# Minibinder mutations against a MarR family regulator

The target was a MarR family transcriptional regulator from Pygmaiobacter massiliensis.

Target sequence: MTKQQQLNAFLVRVFNDILRLEEQSLAHGPYKNLSVSEMHLLEAASRSEEPLTMTALARMLSISAGTLTVAVKALEQKGYLTRQKSEEDKRKVLVVLSDTAAGACEAHRRFHARMVEGVAGVLSEEELGTLVQALDALHGFFKSL

Starting binder sequence: SATFKEALVEFIRALRRLKDPSPRDVYEILRDLLAEFSDDDEDDERAVAALVVLLYIAASESGKFHAFRRAIRSQ

In silico complex, binder last:
């Protein structure tokens, strides 16, 4: 393998290790019928103060409308969300999270918090300040995409 | 560690220089940073792994997880 291929393999391995940790977290909690992909859809939708339209949610997730429709239908059948027509524009479909989804999102935020704590556990107090600033900058960057 | 702080600062600076960034750009910057710091040094590898954890969380909470995952898997 070339040096570049070795670096790529390392980064992919770390990312897949985090994915496995999330899969295990979901499997050991009450939301066992959620995939990692579905959990991240619910997380993204939960960050908006108001329900998003299907169009706005697809844009936020950077996926096609067709891909979103399949995922949303599966989540609706599992009881994590409902699709509702907008009172202001009946052509628009809103994605409304259920209380079950809110519980899943809170559990997922705790999983994220534990991962941050794991990283922070190997850092000095000075480095923790840098970590917080870095995470805030990364949130702003990804939201701007 | 000074290495960890330097890695974070340089990574954020590289991201802010991008005019029209994509999740693939994030991956490429991370790979280039790894090439500079990770040469079988456990502290450097831990610093890069910590960056991947932060990126994973930030991408998830910003709705960009699926795009970021695709960028990583396409490498």
């Amino acid at each position: 393998m070339t040096k570049q291929q070795q670096l790529n393999a390392f980064l992919v391995r770390v990312f897949n290790d985090i994915l496995r940790l999330e899969e295990q977290s979901l499997a050991h909690g009450p939301y066992k019928n959620l995939s990692v992909s579905e959990m991240h859809l619910l997380e993204a939708a939960s960050r908006s103060e108001e329900p998003l339209t299907m169009t706005a949610l697809a844009r936020m997730l950077s996926i096609s409308a067709g891909t979103l429709t399949v995922a949303v239908k599966a989540l609706e059948q599992k009881g994590y969300l409902t699709r509702q027509k907008s009172e202001e524009d009946k052509r628009k479909v809103l994605v409304v999270l259920s209380d079950t989804a809110a519980g899943a999102c809170e559990a997922h935020r705790r999983f994220h918090a534990r991962m941050v704590e794991g990283v922070a556990g190997v850092l000095s107090e000075e480095e923790l300040g840098t970590l917080v600033q870095a995470l805030d900058a990364l949130h702003g960057f990804f939201k701007s995409l | 560690s000074a290495t960890f702080k330097e890695a974070l600062v340089e990574f954020i600076r590289a991201l802010r220089r991008l005019k029209d960034p994509s999740p693939r750009d994030v991956y490429e910057i991370l790979r280039d940073l790894l090439a500079e710091f990770s040469d079988d040094d456990e502290d450097d590898e831990r610093a890069v792994a910590a960056l991947v954890v932060l990126l994973y969380i930030a991408a998830s909470e910003s709705g960009k997880f699926h795009a970021f995952r695709r960028a990583i898997r396409s490498q």

All structures and binding outcomes here were computed by structure prediction, and none was measured experimentally.

## L54I

In the binder's L54I variant, predicted recognition of the target was poorer than in the template, the best design so far. Leucine, in helix 3, had packed against target L131, and isoleucine also reached L135 and L138. However, binder S62 lost its hydrogen bond to the target's H139 backbone. Isoleucine branches near the backbone and may have suited this helix less well.

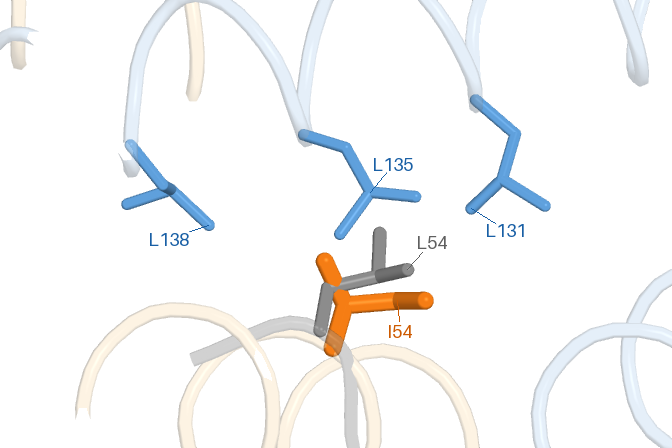
L54I beside target L131, L135 and L138, with the old side chain gray, the new one orange and target residues blue. Here and below, any dashes link polar atoms that lie close in one sampled model; only those that persist from model to model count as bonds in the text.

## I72D

With I72D included, the binder was predicted to underperform the template by far. Isoleucine in helix 4 had rested on target V12 and F15, whereas the aspartate design could not be placed confidently. A charge against that nonpolar patch was probably costly.

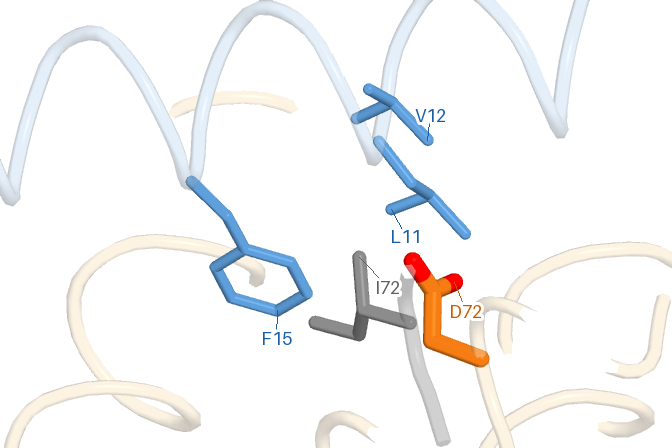
I72D with target L11, V12 and F15.

## L55F

L55F was predicted to impair binding severely. Phenylalanine in helix 3 met target L138 and F142, just as leucine had, but binder L8 and I12 lost contact with target A134 and L138, respectively. The larger ring may have nudged helix 1 aside.

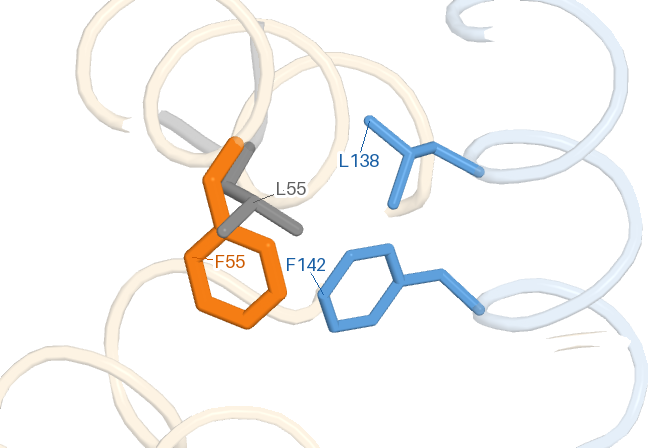
L55F with target L138 and F142.

## L54S

The short version for L54S: much worse predicted binding. Serine touched target L135 in place of L131, and the binder's S62 hydrogen bond disappeared again. A small polar side chain presumably filled this hydrophobic site poorly. Together with L54I, this suggested that both leucine's bulk and its shape mattered.

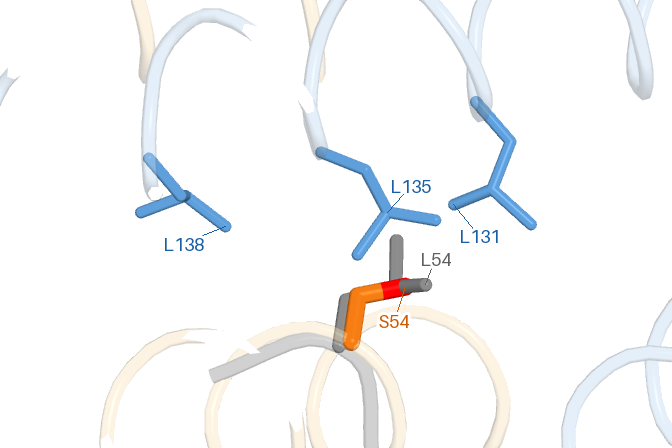
L54S with target L131, L135 and L138.

## L15M

In the L15M variant, modelled recognition was far poorer than in the template. Methionine kept leucine's contact from helix 1 to target F141, while binder I12 and P21 lost target L138 and L145, respectively. Contacts were also gained elsewhere, so these shifts did not clearly explain the drop.

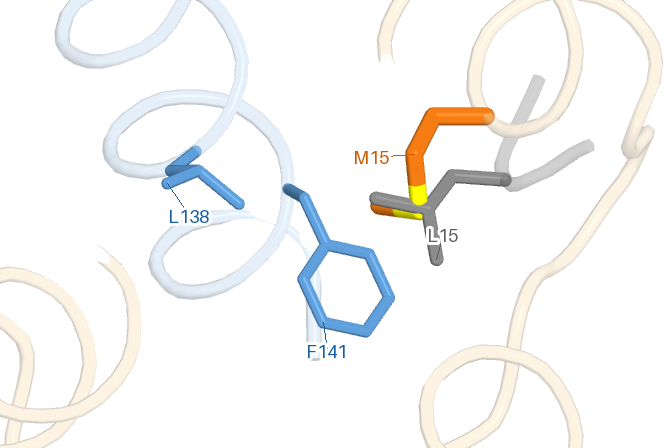
L15M with target L138 and F141.

## A58Q

As long as it carried A58Q, the binder was expected to fall far behind the template. Alanine in helix 3 had nestled against target L138, H139 and F142. Glutamine still touched L138 and F142 and hydrogen-bonded to the H139 backbone, but the site probably had too little room for a long polar side chain.

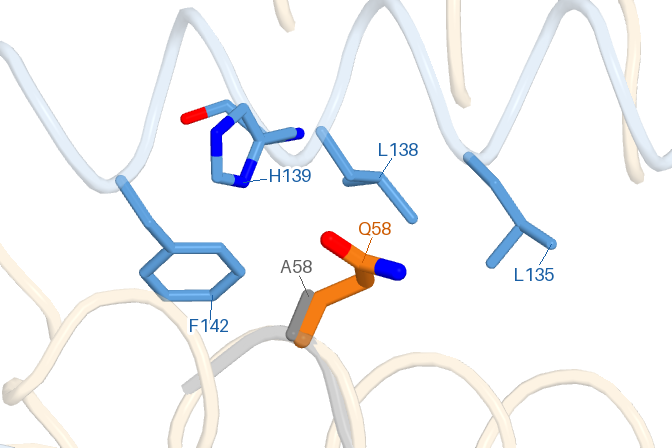
A58Q with target L135, L138, H139 and F142.

## S62L

S62L was predicted to impair binding greatly. Serine, at the end of helix 3, had hydrogen-bonded to the target's H139 backbone and lain against F142 and K143. With leucine, no reliable complex emerged, plausibly because it added bulk and removed the hydroxyl.

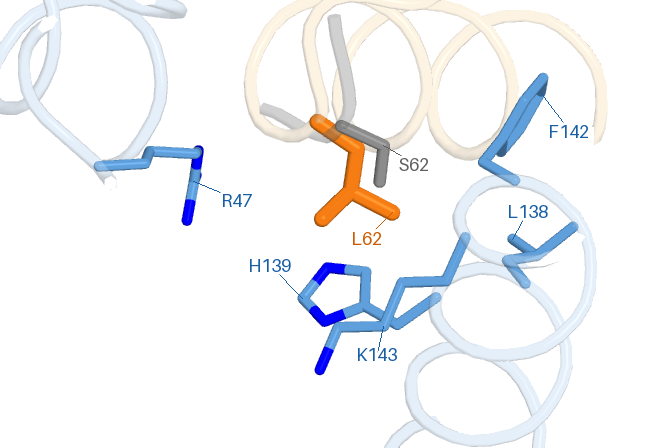
S62L with target R47, L138, H139, F142 and K143.

## V52L

For V52L, the short version was better predicted binding. Valine in helix 3 had packed against target V14 and F15, and leucine kept these while reaching L11. Its extra length probably filled the nonpolar patch more fully, and leucine also favors helices more than valine does. This design became the template.

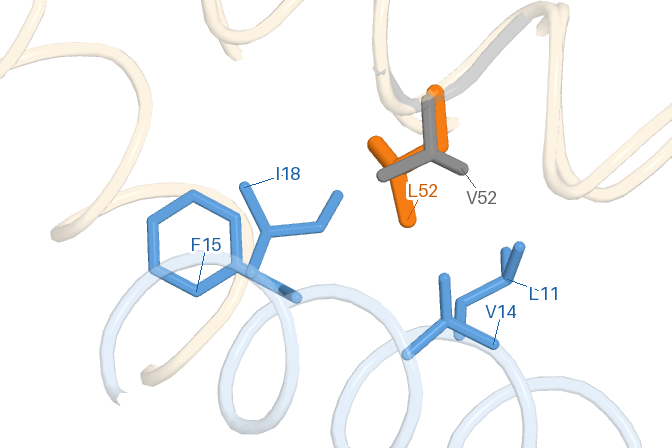
V52L with target L11, V14, F15 and I18.

## Y56R

In the Y56R variant, predicted recognition was far poorer than in the template. Tyrosine in helix 3 had covered target F15, I18, L19 and M115 and hydrogen-bonded to E22. The arginine design had no dependable placement. Arginine could complement E22, but probably could not replace the ring among the hydrophobic residues.

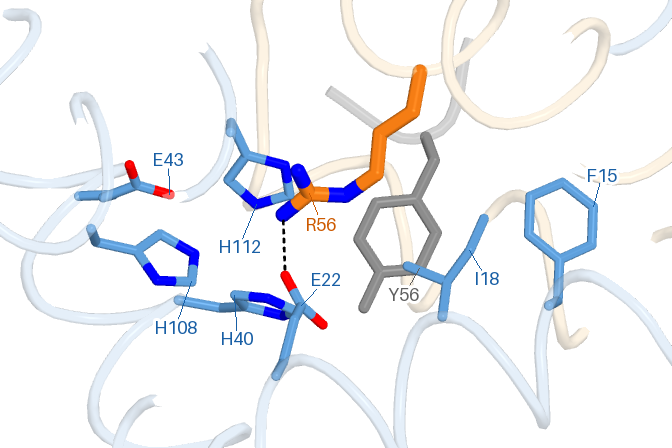
Y56R with target F15, I18, E22, H40, E43, H108 and H112.

## G63A

With G63A, the binder was expected to underperform the template badly. Glycine, in the loop between helices 3 and 4, had only grazed target A44, M60 and L61, yet alanine left the binding mode uncertain. Those faint contacts explained little. The turn may have needed backbone angles or close clearance that only glycine allows.

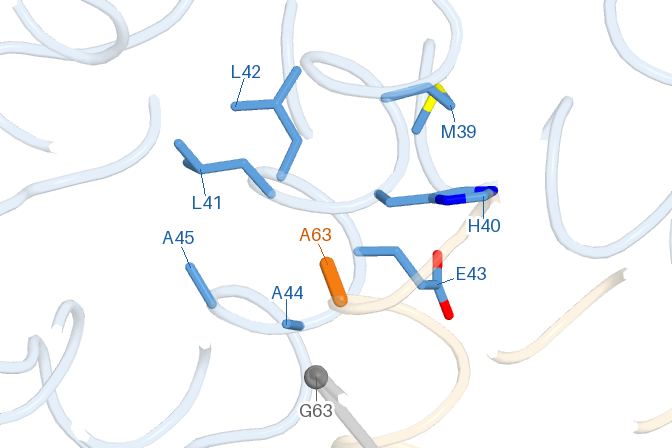
G63A, laid onto the earlier design's pose, with target H40, L41, E43 and A44.

## D39F

D39F was predicted to weaken binding a great deal. This loop aspartate had formed a salt bridge with target K3. Phenylalanine packed against target L7 and F10 instead, while binder L34 lost its contact with F10. The ring may have merely displaced existing packing, at the cost of a charge pair.

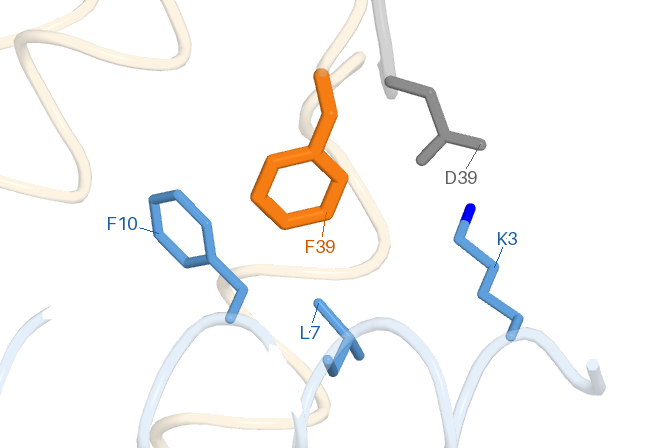
D39F with target K3, L7 and F10.

## F65N

The short version for F65N: binding was predicted to be far weaker. Phenylalanine in helix 4 had lain against target F15 and H40, and the asparagine design could not be positioned with confidence. A small amide presumably could not replace the broad aromatic surface.

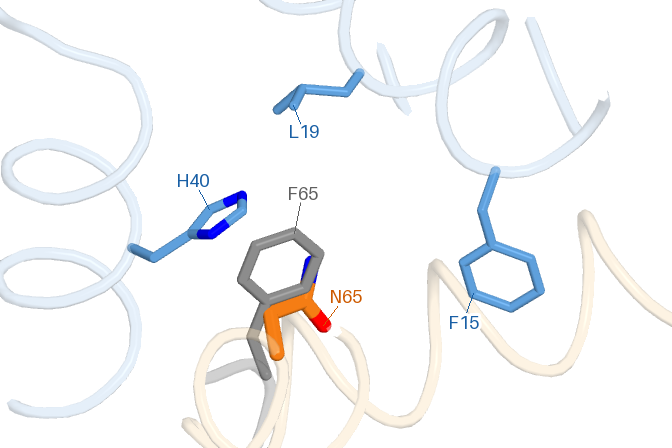
F65N with target F15, L19 and H40.

## P23L

In the P23L variant, predicted recognition improved over the template. Proline, at the start of helix 2, had touched only target L145, whereas leucine also reached F141 and F142. Binder R31 gained a hydrogen bond to target N8 as well. Fuller coverage of the target's hydrophobic C-terminal end was the likeliest reason, and the mutation joined V52L in the template.

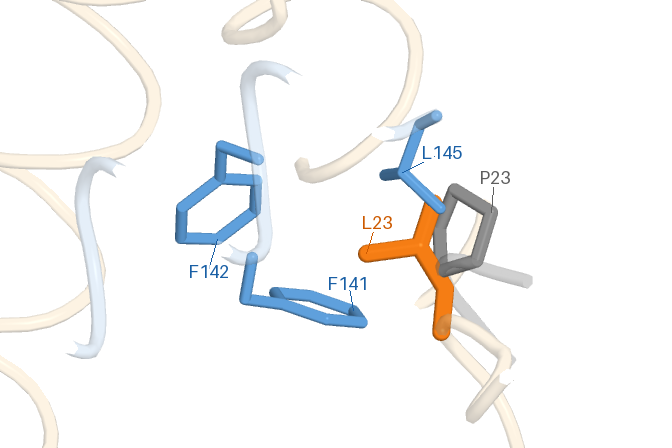
P23L with target F141, F142 and L145.

## V48A and L54V

With V48A and L54V together, the binder was predicted to trail the template by a wide margin. In helix 3, V48 had only brushed target L11, and alanine touched F10 instead. Valine at binder position 54 kept target L131 and L135 but lost V119. That fitted the earlier preference for leucine, although neither mutation was tested alone.

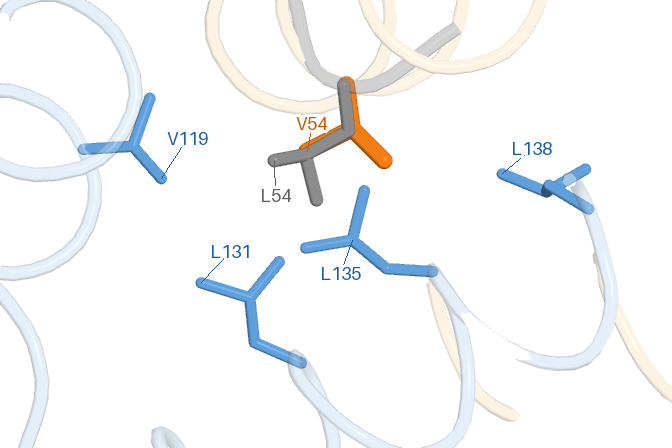
L54V with target V119, L131, L135 and L138.

## K5V and R24Q

K5V and R24Q together were predicted to improve binding. In helix 1, lysine's salt bridge to target E126 gave way to valine packing against E127 and T130. Position 24, in binder helix 2, had no lasting target contact as either arginine or glutamine. The new packing or the reduced positive charge may have helped, but the credit could not be divided. Both mutations entered the template.

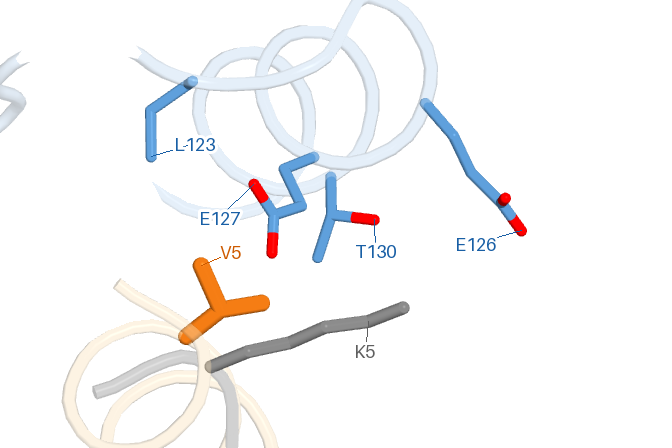
K5V with target L123, E126, E127 and T130.

## Y56R in the updated template

For Y56R in this background, the short version was much worse modelled binding. This time arginine was placed, forming a salt bridge with target E22 and touching F15 and I18, but it lacked tyrosine's contacts with L19 and M115. Even with the charge paired, it apparently could not make up for the ring.

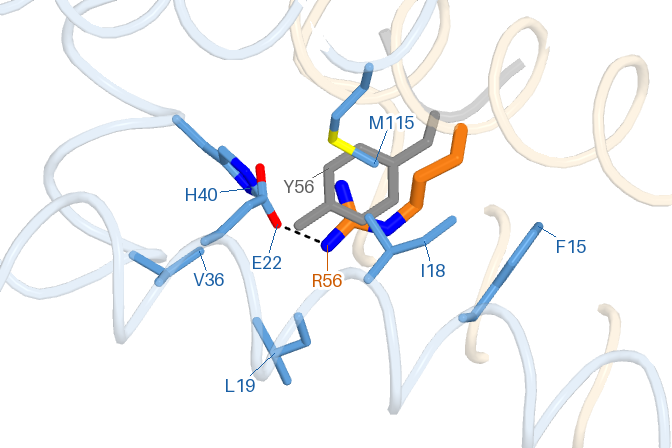
Y56R with target F15, I18, L19, E22 and M115.

## The final design

The best design carried K5V, P23L, R24Q and V52L. It was predicted to bind far better than the starting binder, and its interface was modelled with confidence.

Final binder sequence: SATFVEALVEFIRALRRLKDPSLQDVYEILRDLLAEFSDDDEDDERAVAALLVLLYIAASESGKFHAFRRAIRSQ

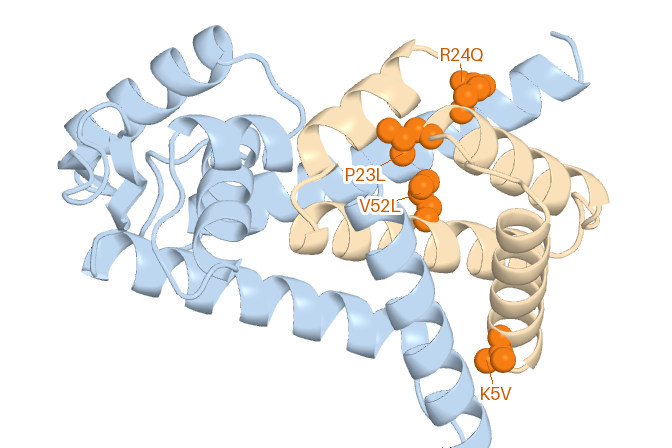
The whole final complex, with the target pale blue, the binder pale orange and side chains that differ from the start as orange spheres.

## What the predictions favored

The predictions favored hydrophobic coverage of two target regions. Around target L11, V14, F15, I18 and L19, they preferred leucine at binder position 52, aromatic rings at 56 and 65, and isoleucine at 72. Along the target's C-terminal stretch, from L131 to L145, they preferred leucine at binder positions 15, 23, 54 and 55. Fit mattered as well as hydrophobicity, since L15M, L54I and L55F all lowered predicted binding.

The favored polar contacts joined binder D39 to target K3, binder Y56 to target E22, and binder S62 to the target's H139 backbone. Binder V5 and Q24 were supported only as a pair.

The predictions argued against enlarging binder A58, S62 or G63, and against putting polar or charged side chains at binder positions 54, 56, 65 and 72. A new hydrogen bond or salt bridge did not rescue a design that appeared to crowd a site or give up hydrophobic packing.